The target was the type II transport protein GspH from Chromatocurvus halotolerans: MTQRGSEAVKRGAPVTVCPSENDTECGGVWTDGWITIIDDTSGVLRVWRAPAAGAAVNQTGTANSAIRFGALGQRVSADTRLDIEVAGCRGNRARRLDVGPAGRISVQRVACTVET

The starting design was a 63-residue minibinder: MEEELNELKKLIDETKNPKAKADAFHALLGIMVSIMIKESPKELKELKKELKSIIKYYKKKMN

Co-folded model of the target and the binder:
């Protein structure tokens, strides 16, 4: 059986998305903003600035932990789920972002954590 | 807007390039939070236009 391993070409260093307080390294909470880092160089590929006040991002498992994609696009970080809601959340206005082990993304509307 | 979010999600699912996948996921997260913060229908239409531009960008990058 012959492998046609051209996708293994090569250079699929893992890439990390994580919270960042300073736009250069992982740290803080998701609502501080987040960055994308190429793991082998620590080069910052992209920065998302802190969202406006009122957002909450709650992560299952280890809070505020990085989400990392490996050379084949698979998730190589711990199993994780981000539940996102904003102040005044009611009904099913919260969003759940789930990153499966194969690197597939699920986005669902979910019930708010606290309804008043 | 859900259609456009699903389209970006599908692009993320379809790529194996971790750089492109992470970059697009990074954008998906940001757009989702922005949608939730902006409850005005008019601002949501503007954000939908922005999301379509992002999708177009990643379609070129991933194809």
């Amino acid at each position: 059986m012959t492998q046609r391993g051209s996708e293994a070409v090569k250079r699929g260093a893992p890439v990390t998305v994580c919270p960042s307080e300073n736009d250069t390294e992982c740290g803080g909470v998701w609502t501080d903003g987040w960055i994308t880092i190429i793991d082998d160089t620590s080069g910052v590929l992209r920065v998302w600035r802190a969202p406006a006040a009122g957002a909450a991002v709650n992560q299952t498992g280890t809070a505020n932990s990085a989400i990392r994609f490996g050379a084949l696009g698979q998730r190589v970080s711990a199993d994780t789920r981000l539940d996102i809601e904003v102040a005044g959340c009611r009904g099913n206005r919260a969003r759940r972002l789930d990153v499966g082990p194969a690197g597939r993304i699920s986005v669902q509307r979910v019930a708010c954590t606290v309804e008043t | 807007m859900e259609e456009e979010l699903n389209e970006l999600k599908k692009l993320i699912d379809e790529t194996k390039n971790p750089k492109a996948k992470a970059d697009a996921f990074h954008a998906l997260l940001g757009i989702m939070v922005s949608i939730m913060i902006k409850e005005s229908p008019k601002e949501l239409k503007e954000l939908k236009k922005e999301l379509k531009s992002i999708i177009k960008y990643y379609k070129k990058k991933m194809n």

The site lay mostly on the target's strands, where a hydrophobic surface including Trp34, Phe69, Ile84 and Leu97 was bordered by Arg46, Arg95 and Arg104. The binder laid its second helix across this surface, while its first helix met the strand carrying target Ile105. All structures and effects on binding were computed rather than measured. Each mutant was made from the running best and compared with it.

## Mutant 1: positions 25 and 34

With p.Phe25Ile/p.Ser34Tyr, predicted affinity for the target fell. In the second helix, Phe25 had reached target Val17, Ile67, Phe69, Leu97, Val99 and Ile105, whereas isoleucine kept only Phe69 and Ile105. Binder Tyr34 settled against target Trp48, apparently too little to compensate for a less well filled hydrophobic centre.

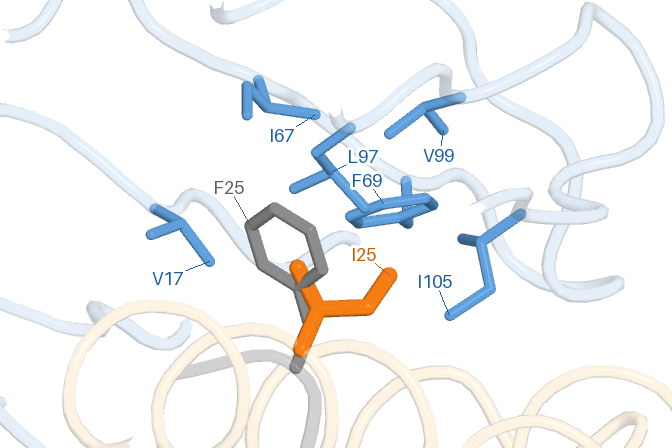
The p.Phe25Ile change, old side chain gray and new orange, with target residues including Phe69 and Ile105 in blue. Dashes in these pictures mark polar contacts in a single prediction; only those that persist from model to model count as bonds in the text.

## Mutant 2: positions 22 and 26

The p.Ala22Tyr/p.His26Tyr mutant was predicted to be a far worse binder. Binder Ala22 had fitted against target Val15 and Phe69, and binder His26 had hydrogen-bonded to target Thr36 and the Trp48 backbone. Two bulky rings may have crowded this face, but the mutant could not be placed reliably.

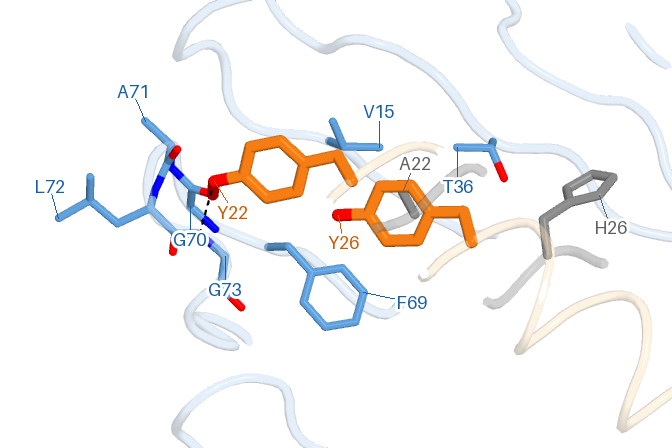
The p.Ala22Tyr/p.His26Tyr changes near target Val15, Thr36 and Phe69.

## Mutant 3: positions 36 and 37

The binder received p.Met36Ile/p.Ile37Gln, and predicted binding improved. Late in the second helix, Ile36 kept target Ile84 and Glu85, exchanged Ala94 and Arg95 for Val86, and bonded through its backbone to Arg93. Binder Gln37 preserved contact with target Ala52 and Ala55 while adding a hydrogen bond to the Ala52 backbone. Either change could have helped, and both were carried forward.

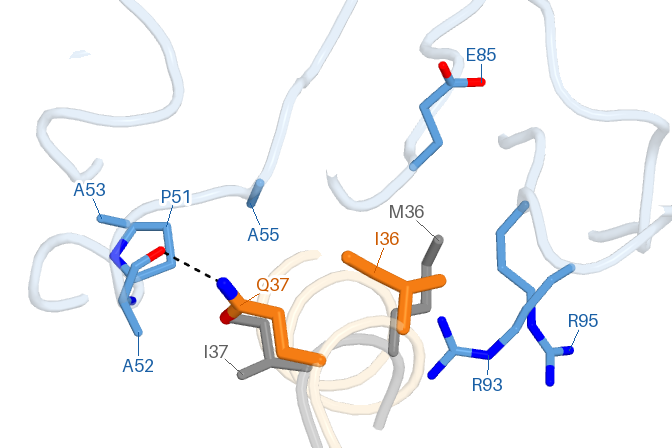
The p.Met36Ile/p.Ile37Gln changes beside target Ala52, Glu85 and Arg93.

## Mutant 4: positions 13 and 32

For modelled binding, p.Asp13Asn/p.Met32Glu was detrimental. Binder Glu32 formed a salt bridge with target Arg95 but gave up methionine's contacts with Ile84 and Leu97. In the first helix, Asn13 lacked aspartate's salt bridge to target Arg104. The new charge pair was perhaps a poor trade for hydrophobic packing.

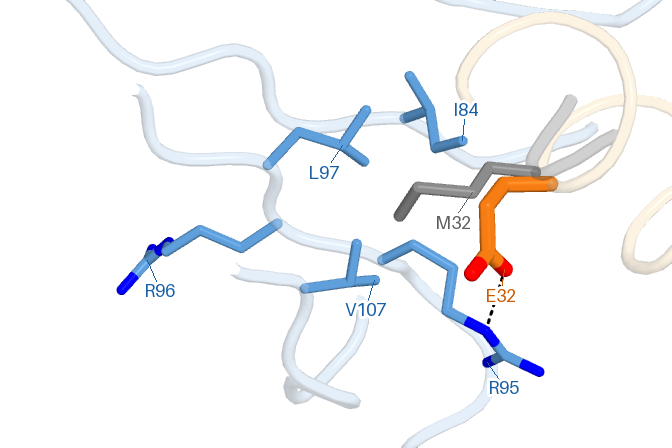
The p.Met32Glu change among target Ile84, Arg95 and Leu97.

## Mutant 5: positions 27 and 29

Against this target, p.Ala27Val/p.Leu29Asn brought a large predicted impairment. Binder Ala27 had only grazed target Trp48, but binder Leu29 had nestled among target Trp30, Trp34, Leu82 and Leu97. No dependable arrangement emerged for the mutant, though burying a polar amide in that patch would plausibly be costly.

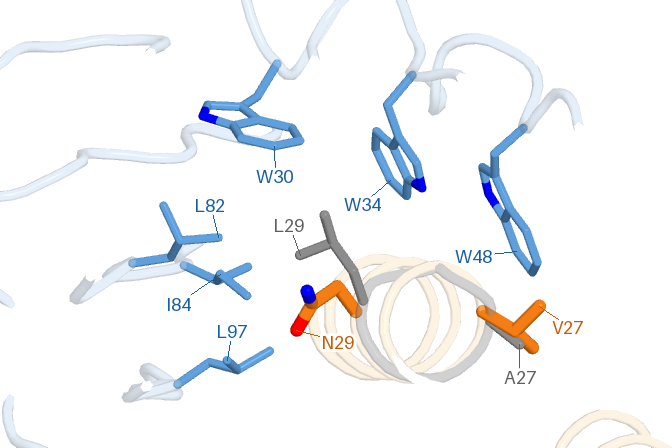
The p.Ala27Val/p.Leu29Asn changes, overlaid on the earlier design's pose, near target Trp30, Trp34 and Trp48.

## Mutant 6: positions 2 and 23

The p.Glu2Ile/p.Asp23Tyr mutant was expected to bind less tightly than the running best. Binder Glu2 had paired with target Arg95 and Arg109, and binder Asp23 with target Arg46. Isoleucine found no lasting partner, while tyrosine lay against target Thr36, Leu45 and Arg46. The lost salt bridges may have outweighed that packing.

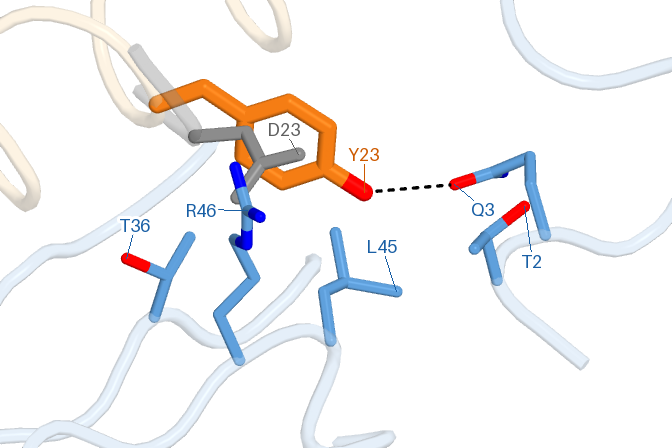
The p.Asp23Tyr change beside target Thr36, Leu45 and Arg46.

## Mutant 7: positions 25 and 27

With p.Phe25Leu/p.Ala27Ser, predicted affinity rose. Binder Leu25 touched fewer residues than phenylalanine, but held target Ile67 and Leu97, which isoleucine had lost, as well as Phe69. Binder Ser27 gained a hydrogen bond to target Arg46, as did Tyr58 in the third helix. Leucine's shape, its preference for helices or the new bonds could have contributed. Both changes were kept.

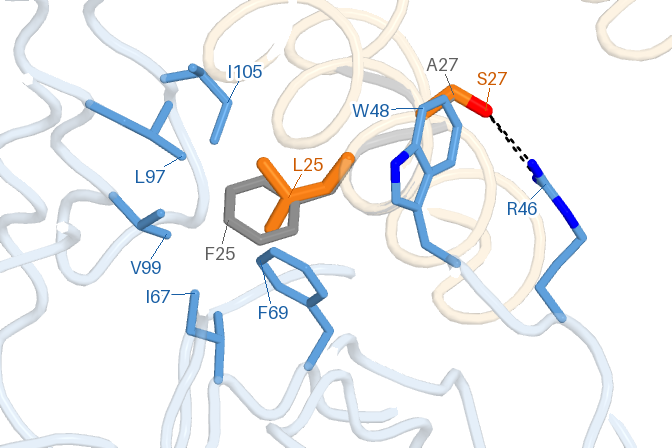
The p.Phe25Leu/p.Ala27Ser changes with target Arg46, Ile67, Phe69 and Leu97.

## Mutant 8: positions 13 and 26

The p.Asp13Asn/p.His26Asn mutant was predicted to be a better binder. Binder Asn13 kept its bond to the backbone of target Ile105 and added packing there. Binder Asn26 gave up histidine's contacts with target Ile35, Val47 and Trp48, kept the Thr36 bond, and added hydrogen bonds to Trp34 and the Arg46 backbone. A compact amide may have matched these polar groups better, although neither change was tested alone. Both entered the running best.

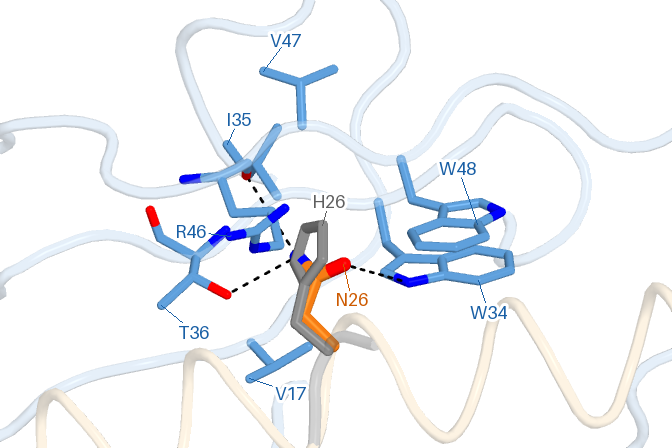
The p.His26Asn change among target Trp34, Thr36 and Arg46.

## Mutant 9: positions 19 and 36

The changes p.Lys19Tyr/p.Ile36Thr left predicted binding about the same. Binder Tyr19 added target Val15 to lysine's contacts with Ile38 and Leu45. Binder Thr36 lost target Glu85 and Val86, but kept Ile84 and bonded through its backbone to Arg93. The effects may have been small or offsetting, and neither change was kept.

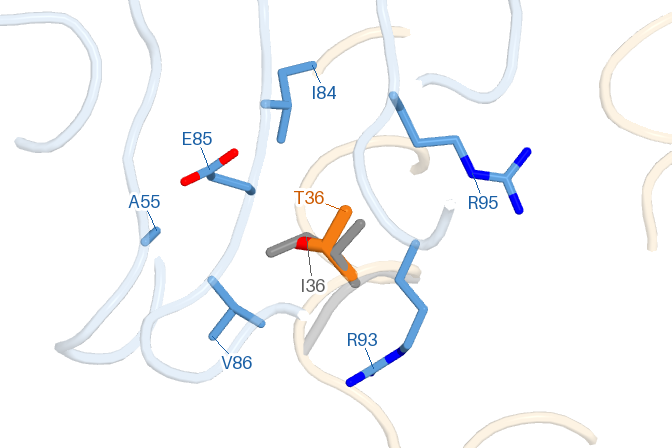
The p.Ile36Thr change near target Ile84, Val86 and Arg93.

## Mutant 10: positions 9 and 27

As far as computed binding went, p.Lys9Glu/p.Ser27Ile was detrimental. Binder residue 9 shifted from target Ile105 to Ser106 and Val107, bonding to the latter's backbone. Binder Ile27 pressed on target Arg46 and Trp48, which serine by now only brushed, and binder Tyr58 lost its bond to that arginine. The added contacts did not readily explain the decline.

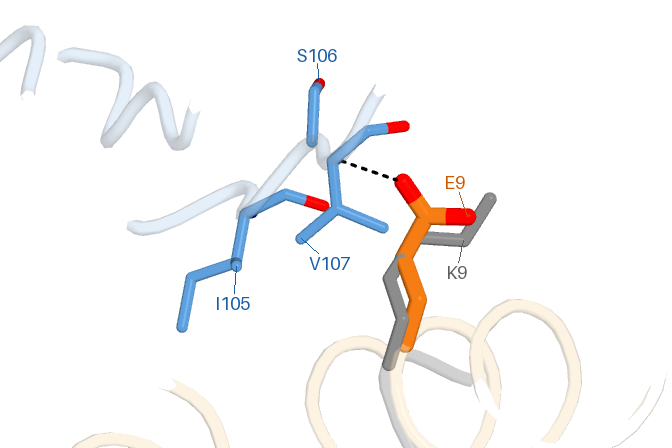
The p.Lys9Glu change along target Ile105, Ser106 and Val107.

## Mutant 11: positions 13 and 32

For p.Asn13Asp/p.Met32Lys, the prediction was a severe impairment. Binder Lys32 lost methionine's packing with target Ile84 and Leu97 and brought a positive charge close to Arg95, probably causing repulsion. The restored binder Asp13 touched target Arg104 but no longer held Ile105.

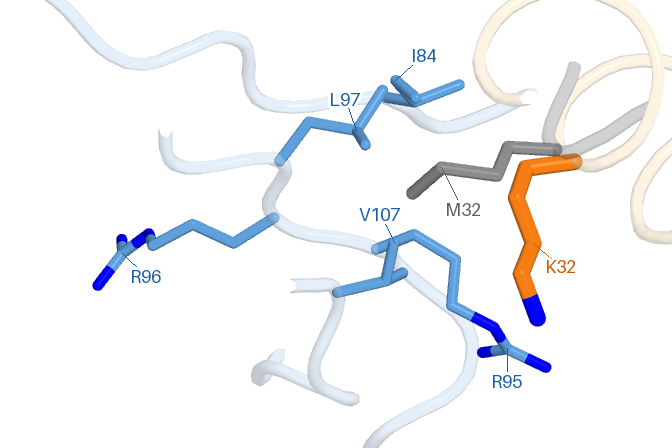
The p.Met32Lys change beside target Arg95 and Val107.

## Mutant 12: positions 16 and 27

The complex with p.Lys16Val/p.Ser27Phe was modelled as less tight than that of the running best. In the binder's loop, Val16 kept the backbone bond to target Gly73 and added contact with Leu72. Binder Phe27 leaned on target Arg46 and Trp48, while binder Val33 lost target Trp34. That loss had also accompanied isoleucine at 27, suggesting that bulk there disturbed the helix's seating.

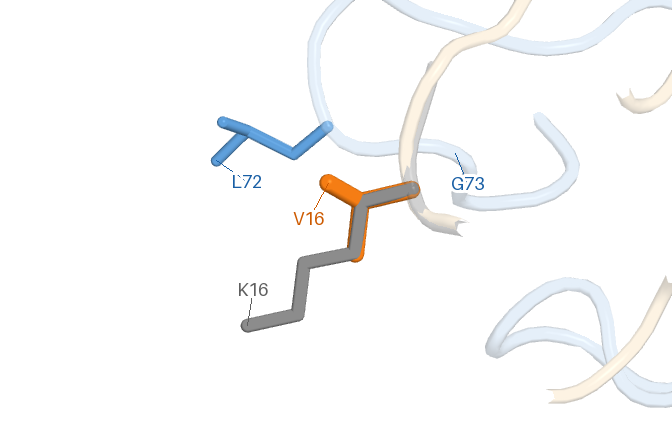
The p.Lys16Val change next to target Leu72 and Gly73.

## Mutant 13: positions 6 and 23

With p.Asn6Val/p.Asp23Tyr, predicted affinity fell steeply. Binder position 6 had little contact before or after. Binder Tyr23 rested on target Leu45 and Arg46, replacing the salt bridge to that arginine with a hydrogen bond. Both mutants carrying this tyrosine had declined, hinting that an acid suited the position.

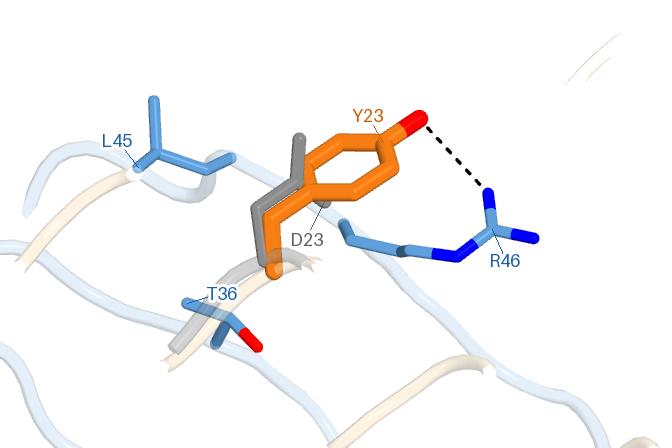
The p.Asp23Tyr change with target Thr36, Leu45 and Arg46.

## Mutant 14: positions 22 and 58

The p.Ala22Ile/p.Tyr58Thr mutant was computed to be a worse binder. Binder Ile22 reached beyond alanine's partners to target Thr16, Val17, Thr36 and Ile67, but binder Pro18 lost target Val15 and Phe69, and the loop's bond to target Gly73 broke. The larger side chain may have wedged this end away. Binder Thr58 also lacked tyrosine's bond to target Arg46.

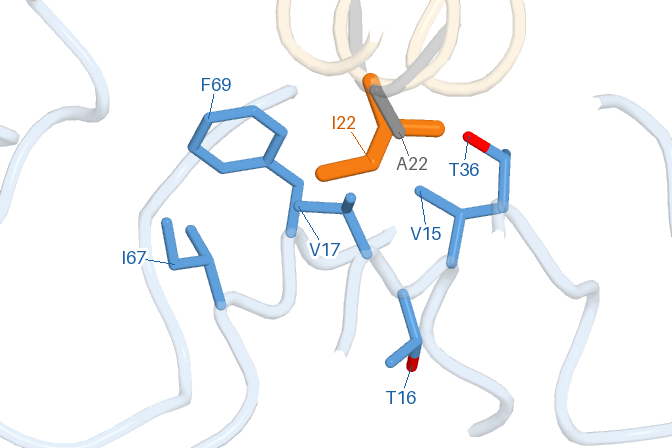
The p.Ala22Ile change among target Val15, Val17 and Phe69.

## Mutant 15: positions 13 and 21

The binder received p.Asn13Glu/p.Lys21Leu, and predicted binding declined sharply. Binder Glu13 lost target Ile105 and scarcely reached Arg104. Binder Leu21 still lay against target Phe69 and Gly73 but could not reproduce lysine's bond to Gly103. Each change thus removed a hydrogen bond to the target's backbone, a likely source of the damage.

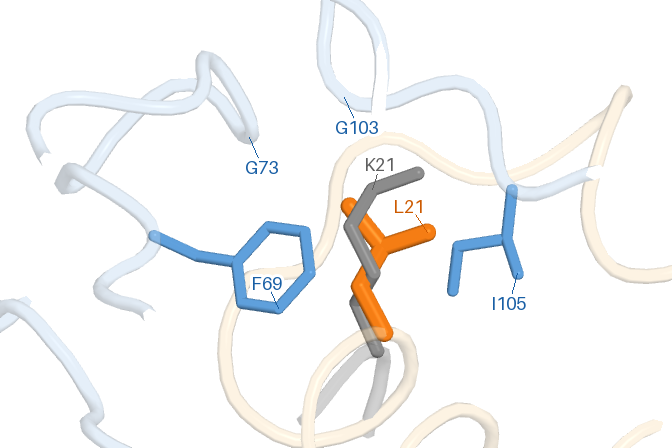
The p.Lys21Leu change near target Phe69, Gly73 and Gly103.

## Mutant 16: positions 29 and 37

For predicted binding, p.Leu29Met/p.Gln37Leu was roughly neutral. Binder Met29 retained target Trp30 and Trp34 and traded Leu82 for Leu97, suggesting that another hydrophobic side chain could serve here. Binder Leu37 lost the bond to target Ala52 but added packing with Ala55. Neither change was adopted.

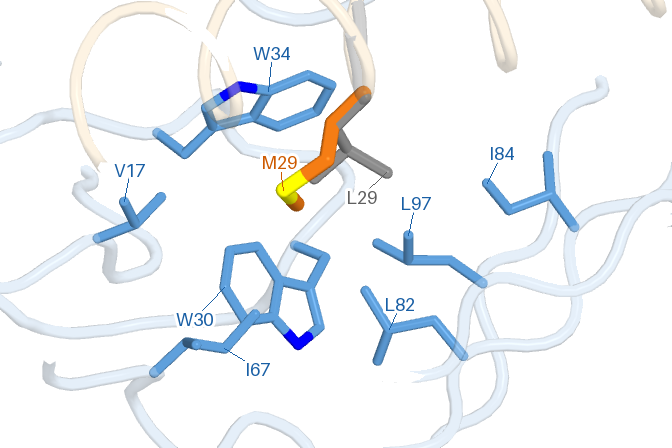
The p.Leu29Met change among target Trp30, Trp34, Leu82 and Leu97.

## Mutant 17: positions 16 and 32

On this target, p.Lys16Asp/p.Met32Glu gave a predicted impairment. Binder Asp16 preserved the backbone bond to target Gly73. Binder Glu32 again paired with target Arg95 while losing Ile84 and Leu97, and binder Glu2 lost its own bridge to that arginine. The mutant seemed to have sacrificed packing merely to swap salt bridges.

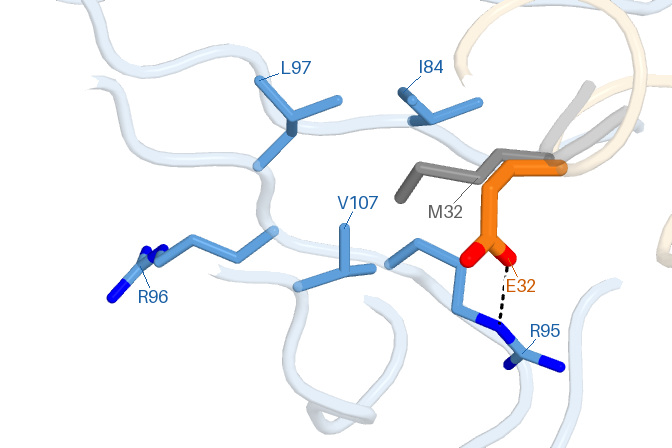
The p.Met32Glu change with target Ile84, Arg95 and Val107.

## Mutant 18: positions 31 and 36

The p.Ile31Phe/p.Ile36Gly mutant was expected to bind about as tightly as the running best. Binder Phe31 made fuller contact with target Trp48 than isoleucine had, while binder Gly36 surrendered nearly all packing along target Ile84 to Val86. The ring may have compensated, or position 36 may have mattered little. The running best stood.

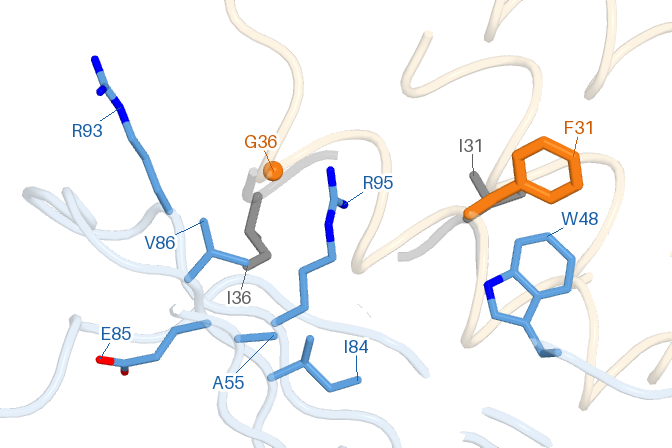
The p.Ile31Phe/p.Ile36Gly changes near target Trp48, Ile84 and Val86.

## Mutant 19: positions 9 and 21

With p.Lys9His/p.Lys21Gln, predicted affinity dropped markedly. Local contacts did not explain this: binder His9 added to lysine's hold on target Ile105, and binder Gln21 kept target Phe69, Gly73 and the Gly103 bond. Nearby, however, binder Lys16 lost its bond to target Gly73, and binder Pro18 left target Val15 and Phe69, so that end may have loosened.

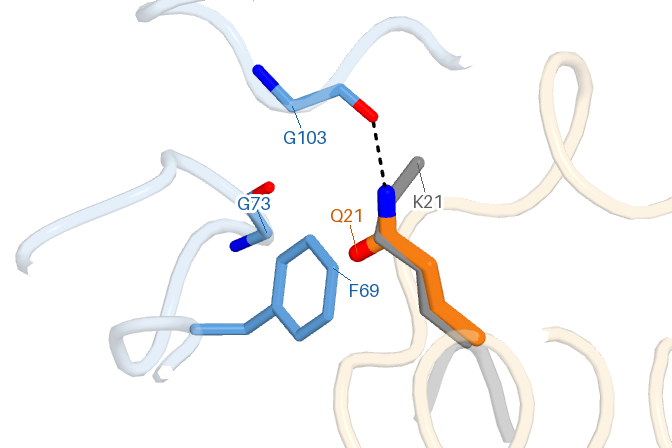
The p.Lys21Gln change beside target Phe69, Gly73 and Gly103.

## The resulting design

The best design overall was mutant 8: MEEELNELKKLINETKNPKAKADALNSLLGIMVSIIQKESPKELKELKKELKSIIKYYKKKMN

It carried p.Asp13Asn/p.Phe25Leu/p.His26Asn/p.Ala27Ser/p.Met36Ile/p.Ile37Gln and was predicted to bind far better than the starting design, with a confidently modelled interface.

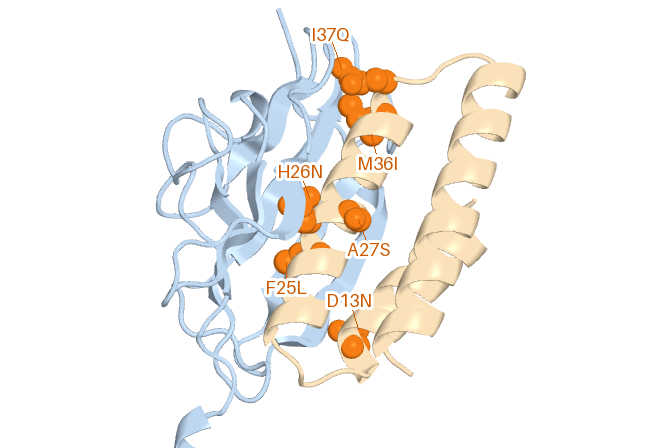
The whole final complex, target pale blue and binder pale orange, with side chains that differ from the start as orange spheres.

Because changes came in pairs, preferences at single positions remained inferences. The predictions favored a hydrophobic face on the binder's second helix, with a small alanine at 22, leucine at 25, leucine or methionine at 29, and methionine at 32. Around it they favored hydrogen bonds to the target's backbone from binder Asn13, Lys21 and Asn26, and acids at binder positions 2 and 23 facing the target's arginines. Binder positions 19, 31, 36 and 37 appeared more forgiving.

They disfavored either charge at binder position 32, a polar residue at 29, bulk at 22 or 27, and tyrosine in place of the acid at 23. Extra contacts were no guarantee of better predicted binding, particularly when binder Lys16 and Pro18 lost their hold around target Gly73 and Phe69.